# Side-chain edits in a minibinder against a START-like domain protein

The target was a START-like domain-containing protein from Bacteroidota.

Target sequence, possibly a single domain of the protein: MAAKKQQYQLEFVLSYSSFSALWDMISTPEGLEAWFADKAERTENNAIRFEWGGQQQTANIKNIKTNEYARFHWEDTPEKYFFEFRLAKNELTGELTLIITDFAFPDDMDDEKQLWESCVSNLCRVLGM

Starting minibinder and first template: SRLTRREARRIVRLARRLAAQGFSGREIIERLAAELRAQGFDAEVIRSIESLSGVDNPERAVVHVHRLARRLR

Modelled complex:
């Protein structure tokens, strides 16, 4: 059976004040390796090789629009799927919001959202929040 | 695959319960491996879990377990 993943979004309102620092954390290998993975290395094929406890997984860089979003595709998945970090600032309140878009099978959805919550918890810890 | 989807979900959820109980990352991995051994999981799966013992922060440990369990499916 060819099950389809469903798109979902999570929004995290952050108490962090530096847009540019947060942008670097979500859009560069050096930033991502501080919170998202143990290691993150740019490859020659416009991709980032991530590592967790010796396990590697490579994501193609689909597009990075500076100060807006960074979109990636796990290379071992169908090309229509991606994960994306988008950073937004509320001009009235100054609040920064990290918006994560991803795809998951319905049966996995709750667990995948919890994975993102754990990842963002690590980001907040690294930023001193 | 070394794990069914159901087994992977149970492993991840056990790791999260241990983190919620206040165990360190190392303690989460140790207790998880012991439970999987008691339940008769394949030795290679258990060895893969045990390889994560260097991660002390509990939230990082849970992320590592989750990523590993998905790759073993």
């Amino acid at each position: 059976m060819a099950a389809k993943k469903q798109q979902y979004q999570l929004e995290f309102v952050l108490s962090y004040s530096s847009f540019s620092a947060l942008w670097d954390m979500i859009s560069t290998p050096e930033g991502l390796e501080a919170w998202f993975a143990d290691k993150a290395e740019r490859t020659e094929n416009n991709a980032i090789r991530f590592e967790w406890g010796g396990q590697q997984q490579t994501a193609n860089i689909k597009n990075i629009k500076t100060n807006e979003y960074a979109r990636f595709h796990w290379e071992d998945t169908p090309e229509k799927y991606f994960f994306e970090f988008r950073l937004a600032k509320n001009e009235l309140t100054g609040e920064l919001t990290l918006i994560i878009t991803d795809f998951a099978f319905p049966d996995d959805m709750d667990d995948e959202k919890q994975l993102w919550e754990s990842c963002v918890s690590n980001l907040c810890r690294v930023l001193g929040m | 695959s070394r794990l069914t989807r159901r087994e992977a979900r149970r492993i991840v959820r056990l790791a999260r319960r241990l983190a919620a109980q206040g165990f360190s990352g190392r303690e989460i991995i140790e207790r998880l491996a012991a439970e999987l051994r008691a339940q008769g999981f394949d030795a290679e799966v258990i060895r893969s879990i045990e390889s994560l013992s260097g991660v002390d922060n509990p939230e990082r440990a849970v992320v590592h377990v989750h990523r590993l369990a998905r790759r073993l499916r």

All structures and binding outcomes described here were predicted by computation, and none was measured.

## 1. R16M

In helix 1 of the binder, R16 lay against target Q114 and hydrogen-bonded to its backbone, its side chain and target S118. When R16M was tried, predicted binding dropped sharply, and the template was kept.

Methionine still rested on Q114 but made none of those hydrogen bonds, and binder E59 lost its bond to S118. Nonpolar contact alone was apparently a poor substitute for a side chain that could also donate hydrogen bonds.

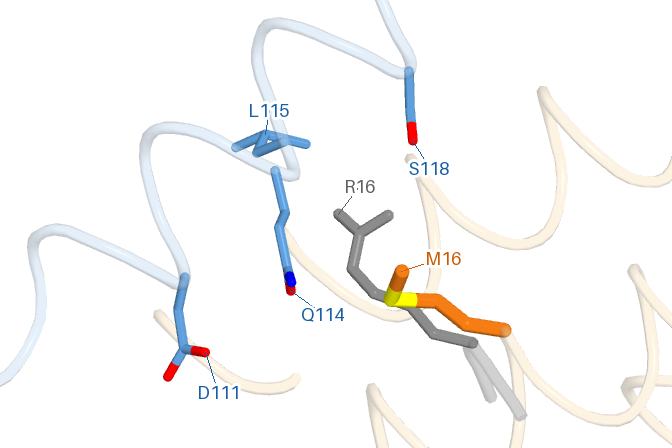
R16M near target D111, Q114, L115 and S118, with the old side chain gray, the new one orange and target residues blue. In every panel, a dashed line is a polar contact in that particular model; only those that persist from model to model count as bonds in the text.

## 2. R5K

Binder R5, also in helix 1, formed a salt bridge with target D108. Judged against the template, R5K conferred essentially no change in predicted binding and was not adopted.

Lysine bridged to both D107 and D108 of the target, while binder R9 replaced R13 as the salt-bridge partner of target D111. Either positive side chain seemed to suit this acidic patch.

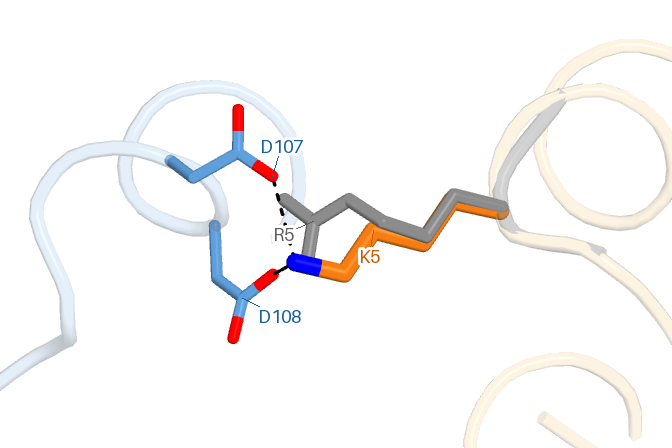
R5K beside target D107 and D108, with the old binder laid onto the new pose.

## 3. E59A

In helix 4, binder E59 hydrogen-bonded to target S118. E59A was predicted to render the binder far less potent than the template and was discarded.

Alanine only grazed target S118, S121 and N122. The S118 bond had also vanished in the R5K mutant without penalty, so the likelier cause was the broader loss of a carboxylate beside this polar surface.

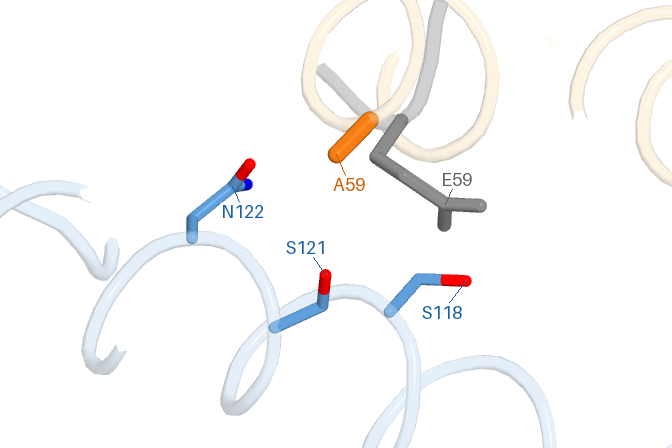
E59A with target S118, S121 and N122.

## 4. R9V

Binder R9, in helix 1, leaned on target D111. With R9V in place, modelled binding fell steeply, and the template stood.

Valine hardly reached D111, and hydrogen bonds from binder E59 to target S118 and from binder H64 to the target G53 backbone disappeared. A short, uncharged side chain probably matched the acidic surface poorly, and valine's β-branching may also have weakened the helix.

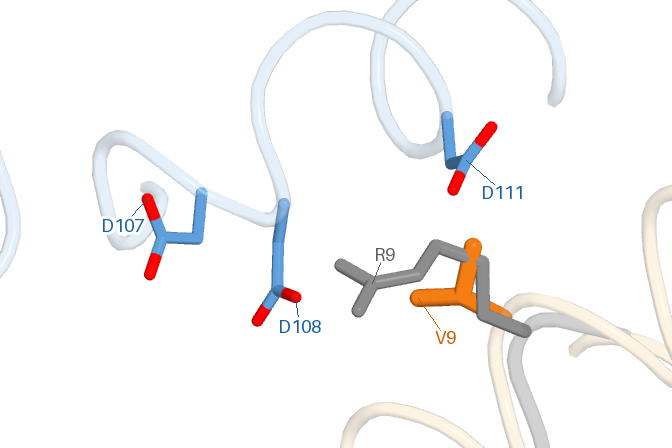
R9V with target D107, D108 and D111.

## 5. R60H

Binder R60, in helix 4, formed a salt bridge with target D38 but sat near the like charge of target R125. Compared with the template, R60H conferred diminished predicted binding and was set aside.

Histidine settled against target N122, and the bridge to D38 was gone. Any relief from repulsion was apparently worth less than the ion pair, which a shorter, mostly neutral side chain did not preserve.

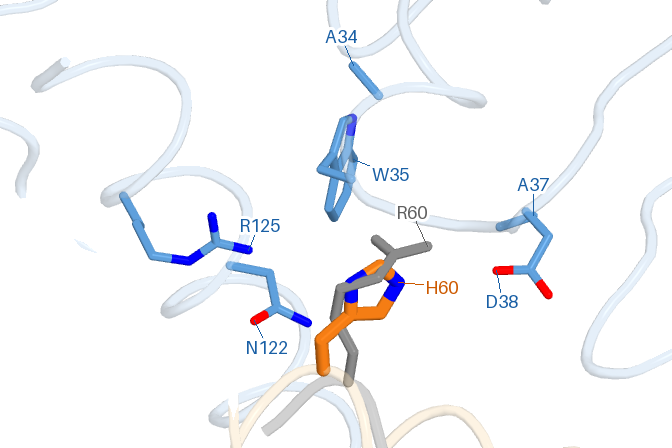
R60H with target A34, D38, N122 and R125.

## 6. L68H

Binder L68, in helix 4, rested against target Q55. In the model, L68H left the binder much less potent than the template, so leucine stayed.

Histidine found no lasting partner, and the salt bridge between binder R13 and target D111 was among the contacts lost elsewhere. Leucine may have supplied both a nonpolar surface for Q55 and support for the helix, roles that the polar ring filled less well.

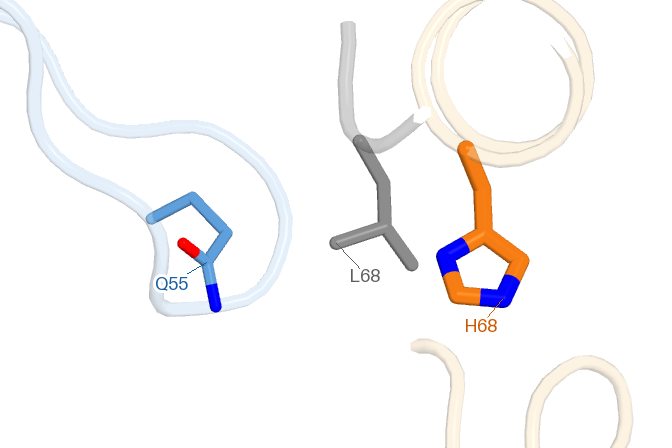
L68H beside target Q55.

## 7. V63I

Binder V63, in helix 4, nestled against target L115, S118 and C119. When V63I was tried, predicted binding rose, and this mutant became the template.

Isoleucine contacted L115 and S118. In helix 1, binder R9 gained contact with target D107 and D108, while binder R16 lost its bonds to S118 and the target Q114 backbone. The extra carbon may have filled this partly nonpolar site better, although the contacts alone did not explain the gain.

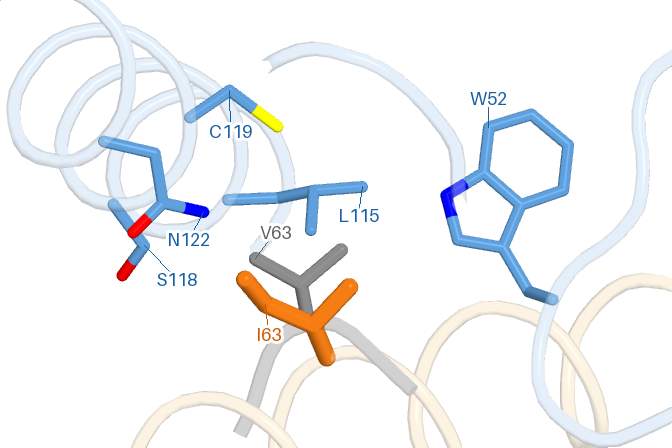
V63I with target W52, L115, S118, C119 and N122.

## 8. R16Y

In the new template, binder R16 formed a salt bridge with target D111, hydrogen-bonded to its backbone, and both touched and hydrogen-bonded to target Q114. Judged against that template, R16Y conferred weaker predicted binding and was not retained.

Tyrosine merely lay against Q114, and binder R9 lost contact with target D107 and D108. The cost probably came from giving up arginine's polar bonds with none formed in return.

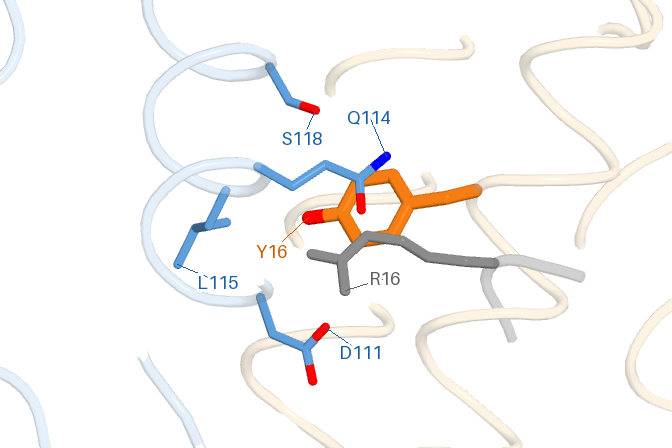
R16Y with target D111, Q114, L115 and S118.

## 9. H66Y

Binder H66, in helix 4, fitted against target D111, E112 and L115 and hydrogen-bonded to E112. H66Y was expected to make the binder far less potent than the template, which remained unchanged.

Tyrosine touched the same residues without the hydrogen bond, and binder H64 and R71 lost contact with target G53 and Q57, respectively. The larger ring may have been unable to reproduce histidine's bonding geometry, unsettling the helix around it.

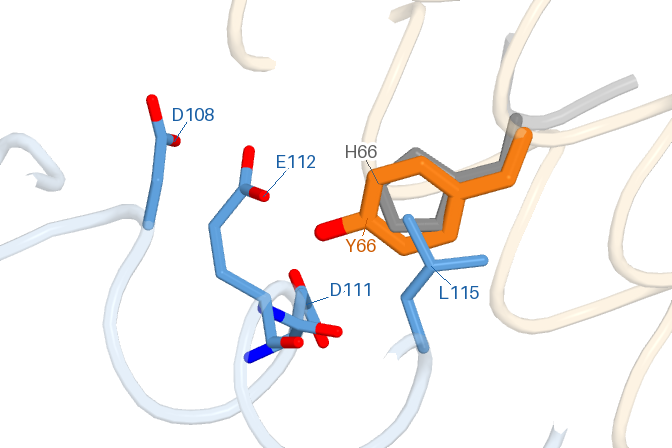
H66Y with target D108, D111, E112 and L115.

## 10. E59D

Binder E59 had no persistent contact with the target in this template. On trying E59D, computed binding rose, and the edit joined V63I in the template.

The binder shifted its pose. Aspartate sat against target S121 and N122, hydrogen-bonded to S121 and formed a salt bridge with target R125. Since the charge was unchanged, the gain probably came from placement, with the shorter, less flexible side chain holding its carboxylate near these partners.

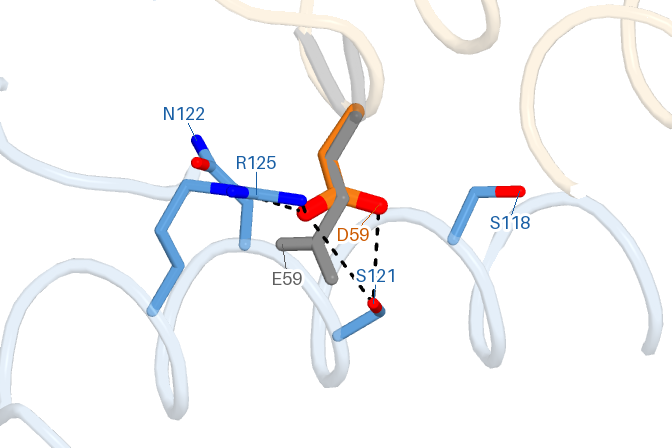
E59D with target S118, S121, N122 and R125, the old binder superimposed on the new pose.

## 11. R60V

Binder R60 now hydrogen-bonded to the target backbone at E33, A34 and A37, besides pairing with target D38. Relative to the template, R60V conferred reduced predicted binding and was rejected.

Valine only brushed target N122 and R125. Like histidine before it, it seemed to lack the reach and charge needed for D38, and its side chain had no donors for the backbone carbonyls.

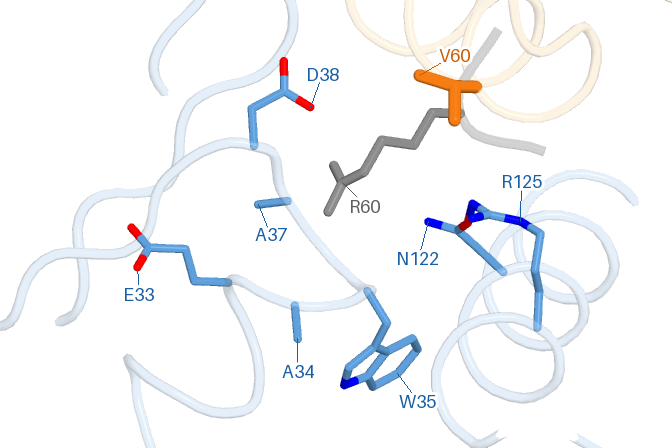
R60V with target E33, A34, A37, D38, N122 and R125.

## 12. R16Y

In the template carrying D59, binder R16 lay along target Q114 and formed a salt bridge with target E117. Here R16Y was predicted to leave the binder about equally potent, and it was not carried forward.

Tyrosine kept the Q114 contact and hydrogen-bonded to the backbone of target L115, while binder R13 gained a salt bridge to target D111. These bonds may have offset the lost ones. Neither methionine nor the earlier tyrosine had found a polar partner, which suggested that tolerance at this position depended on the pose.

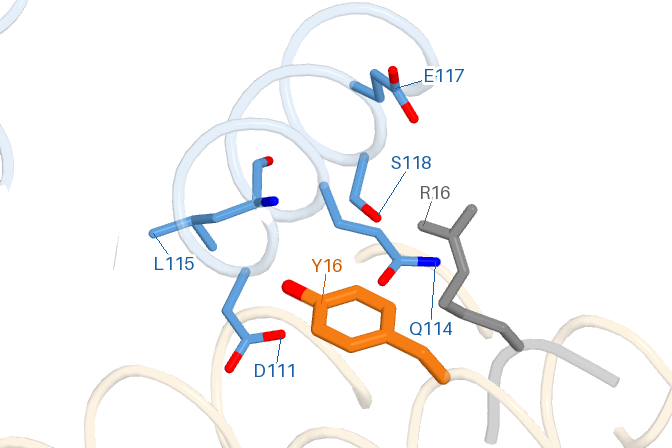
R16Y with target D111, Q114, L115, E117 and S118.

## 13. R67V

Binder R67, in helix 4, stretched across target W52 and L115 and hydrogen-bonded to target Q57. When R67V was tried, modelled binding dropped greatly, so arginine was kept.

Valine made no stable contact with the target. Arginine can cover aromatic and aliphatic surfaces while bonding through its tip, and valine was probably too short to reach these partners.

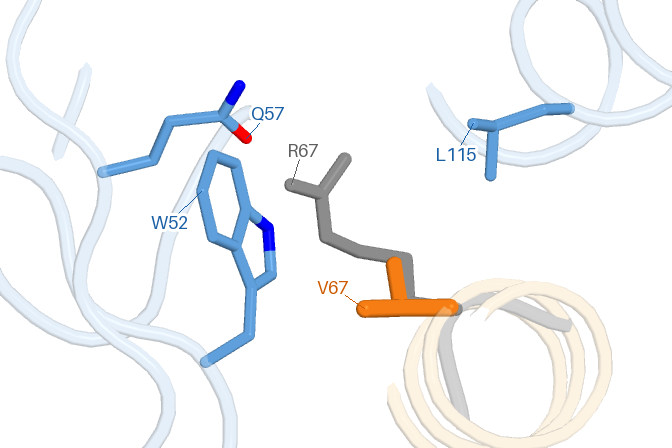
R67V with target W52, Q57 and L115.

## 14. D59A

Binder D59 touched target S121 and N122, with a hydrogen bond to S121 and a salt bridge to target R125. Against the template, D59A conferred greatly diminished predicted binding and was discarded.

Alanine retained only the N122 contact, and neighbouring binder P58 parted from R125. Alanine had now fared badly in place of either acid, supporting the inference that this position favored a carboxylate.

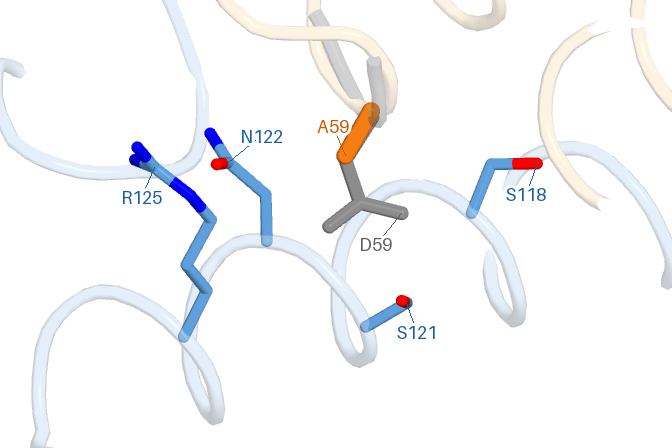
D59A with target S118, S121, N122 and R125.

## 15. L52Y

Binder L52 lay in a loop and had no consistent contact with the target. L52Y was predicted to render the binder more potent than the template and was carried forward.

Tyrosine had no consistent target contact either. Elsewhere, binder R16 gained a hydrogen bond to the target Q114 backbone, and binder H64 lost one to target D38. The contacts did not explain the improvement, though an indirect effect on the binder's conformation was possible.

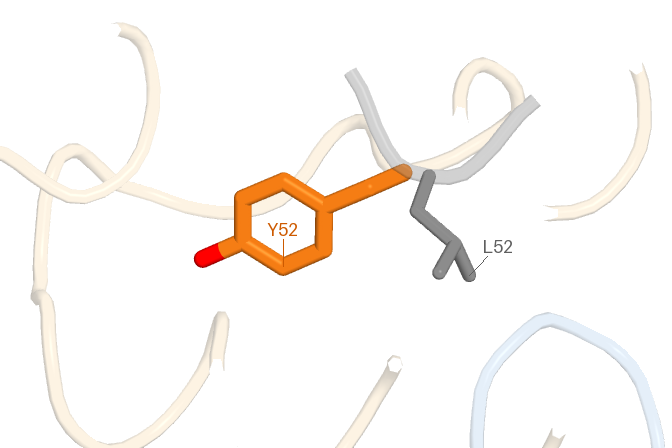
L52Y, with no target residue near enough to be drawn.

## 16. I63E

Binder I63 was seated against target L115, S118 and C119. With I63E, predicted binding fell sharply, and the template was retained.

Glutamate touched L115 and hydrogen-bonded to S118 but lost C119. The pose shifted, and binder R5 and R9 lost their bonds to the target D107 backbone. Stripping water from a charge at a site that had accepted valine and isoleucine probably cost more than the new bond repaid.

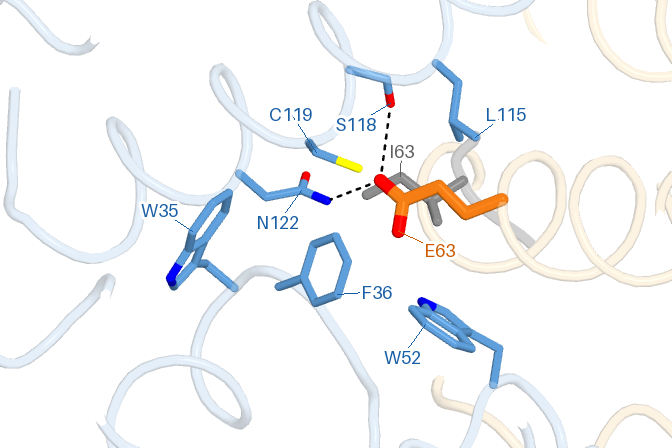
I63E with target W35, F36, W52, L115, S118 and C119.

## The resulting design

The best design combined L52Y, E59D and V63I and was predicted to bind far better than the starting minibinder.

Final sequence: SRLTRREARRIVRLARRLAAQGFSGREIIERLAAELRAQGFDAEVIRSIESYSGVDNPDRAVIHVHRLARRLR

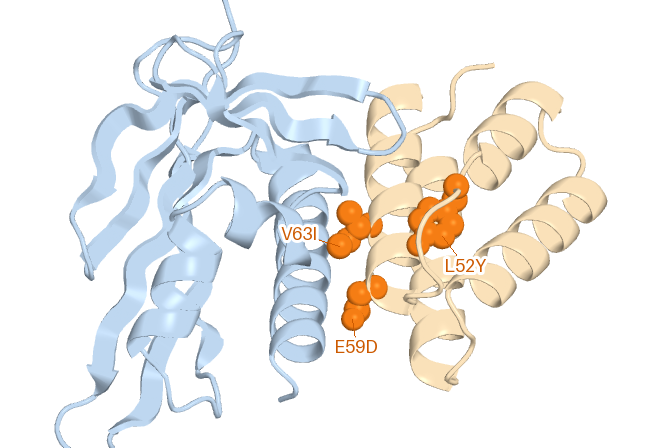
The whole final complex, with the target pale blue, the binder pale orange and the side chains changed by L52Y, E59D and V63I as orange spheres.

## What the target favored in a binder

Along binder helix 4, the predictions favored a nonpolar side chain flanked by well-placed polar ones. Isoleucine was the best residue tried at position 63, against target L115, S118 and C119. Position 59 called for an acid, preferably aspartate, facing target S121 and R125, and position 60 for arginine, reaching target D38 and the nearby backbone. Histidine was preferred at 66, beside target D111 and L115, and arginine at 67, spanning target W52, Q57 and L115.

On helix 1, the predictions favored long, positive side chains facing target D107, D108 and D111: arginine or lysine at binder position 5 and arginine at 9. Position 16 did best when it both touched target Q114 and made a polar bond, as arginine did throughout and tyrosine did in only one setting. Binder Y52 and L68 were also preferred, although neither held a steady target contact in the final complex.

The predictions argued against a negative charge at binder position 63, short nonpolar residues at 9, 59, 60 or 67, methionine at 16, tyrosine at 66, and histidine at 60 or 68.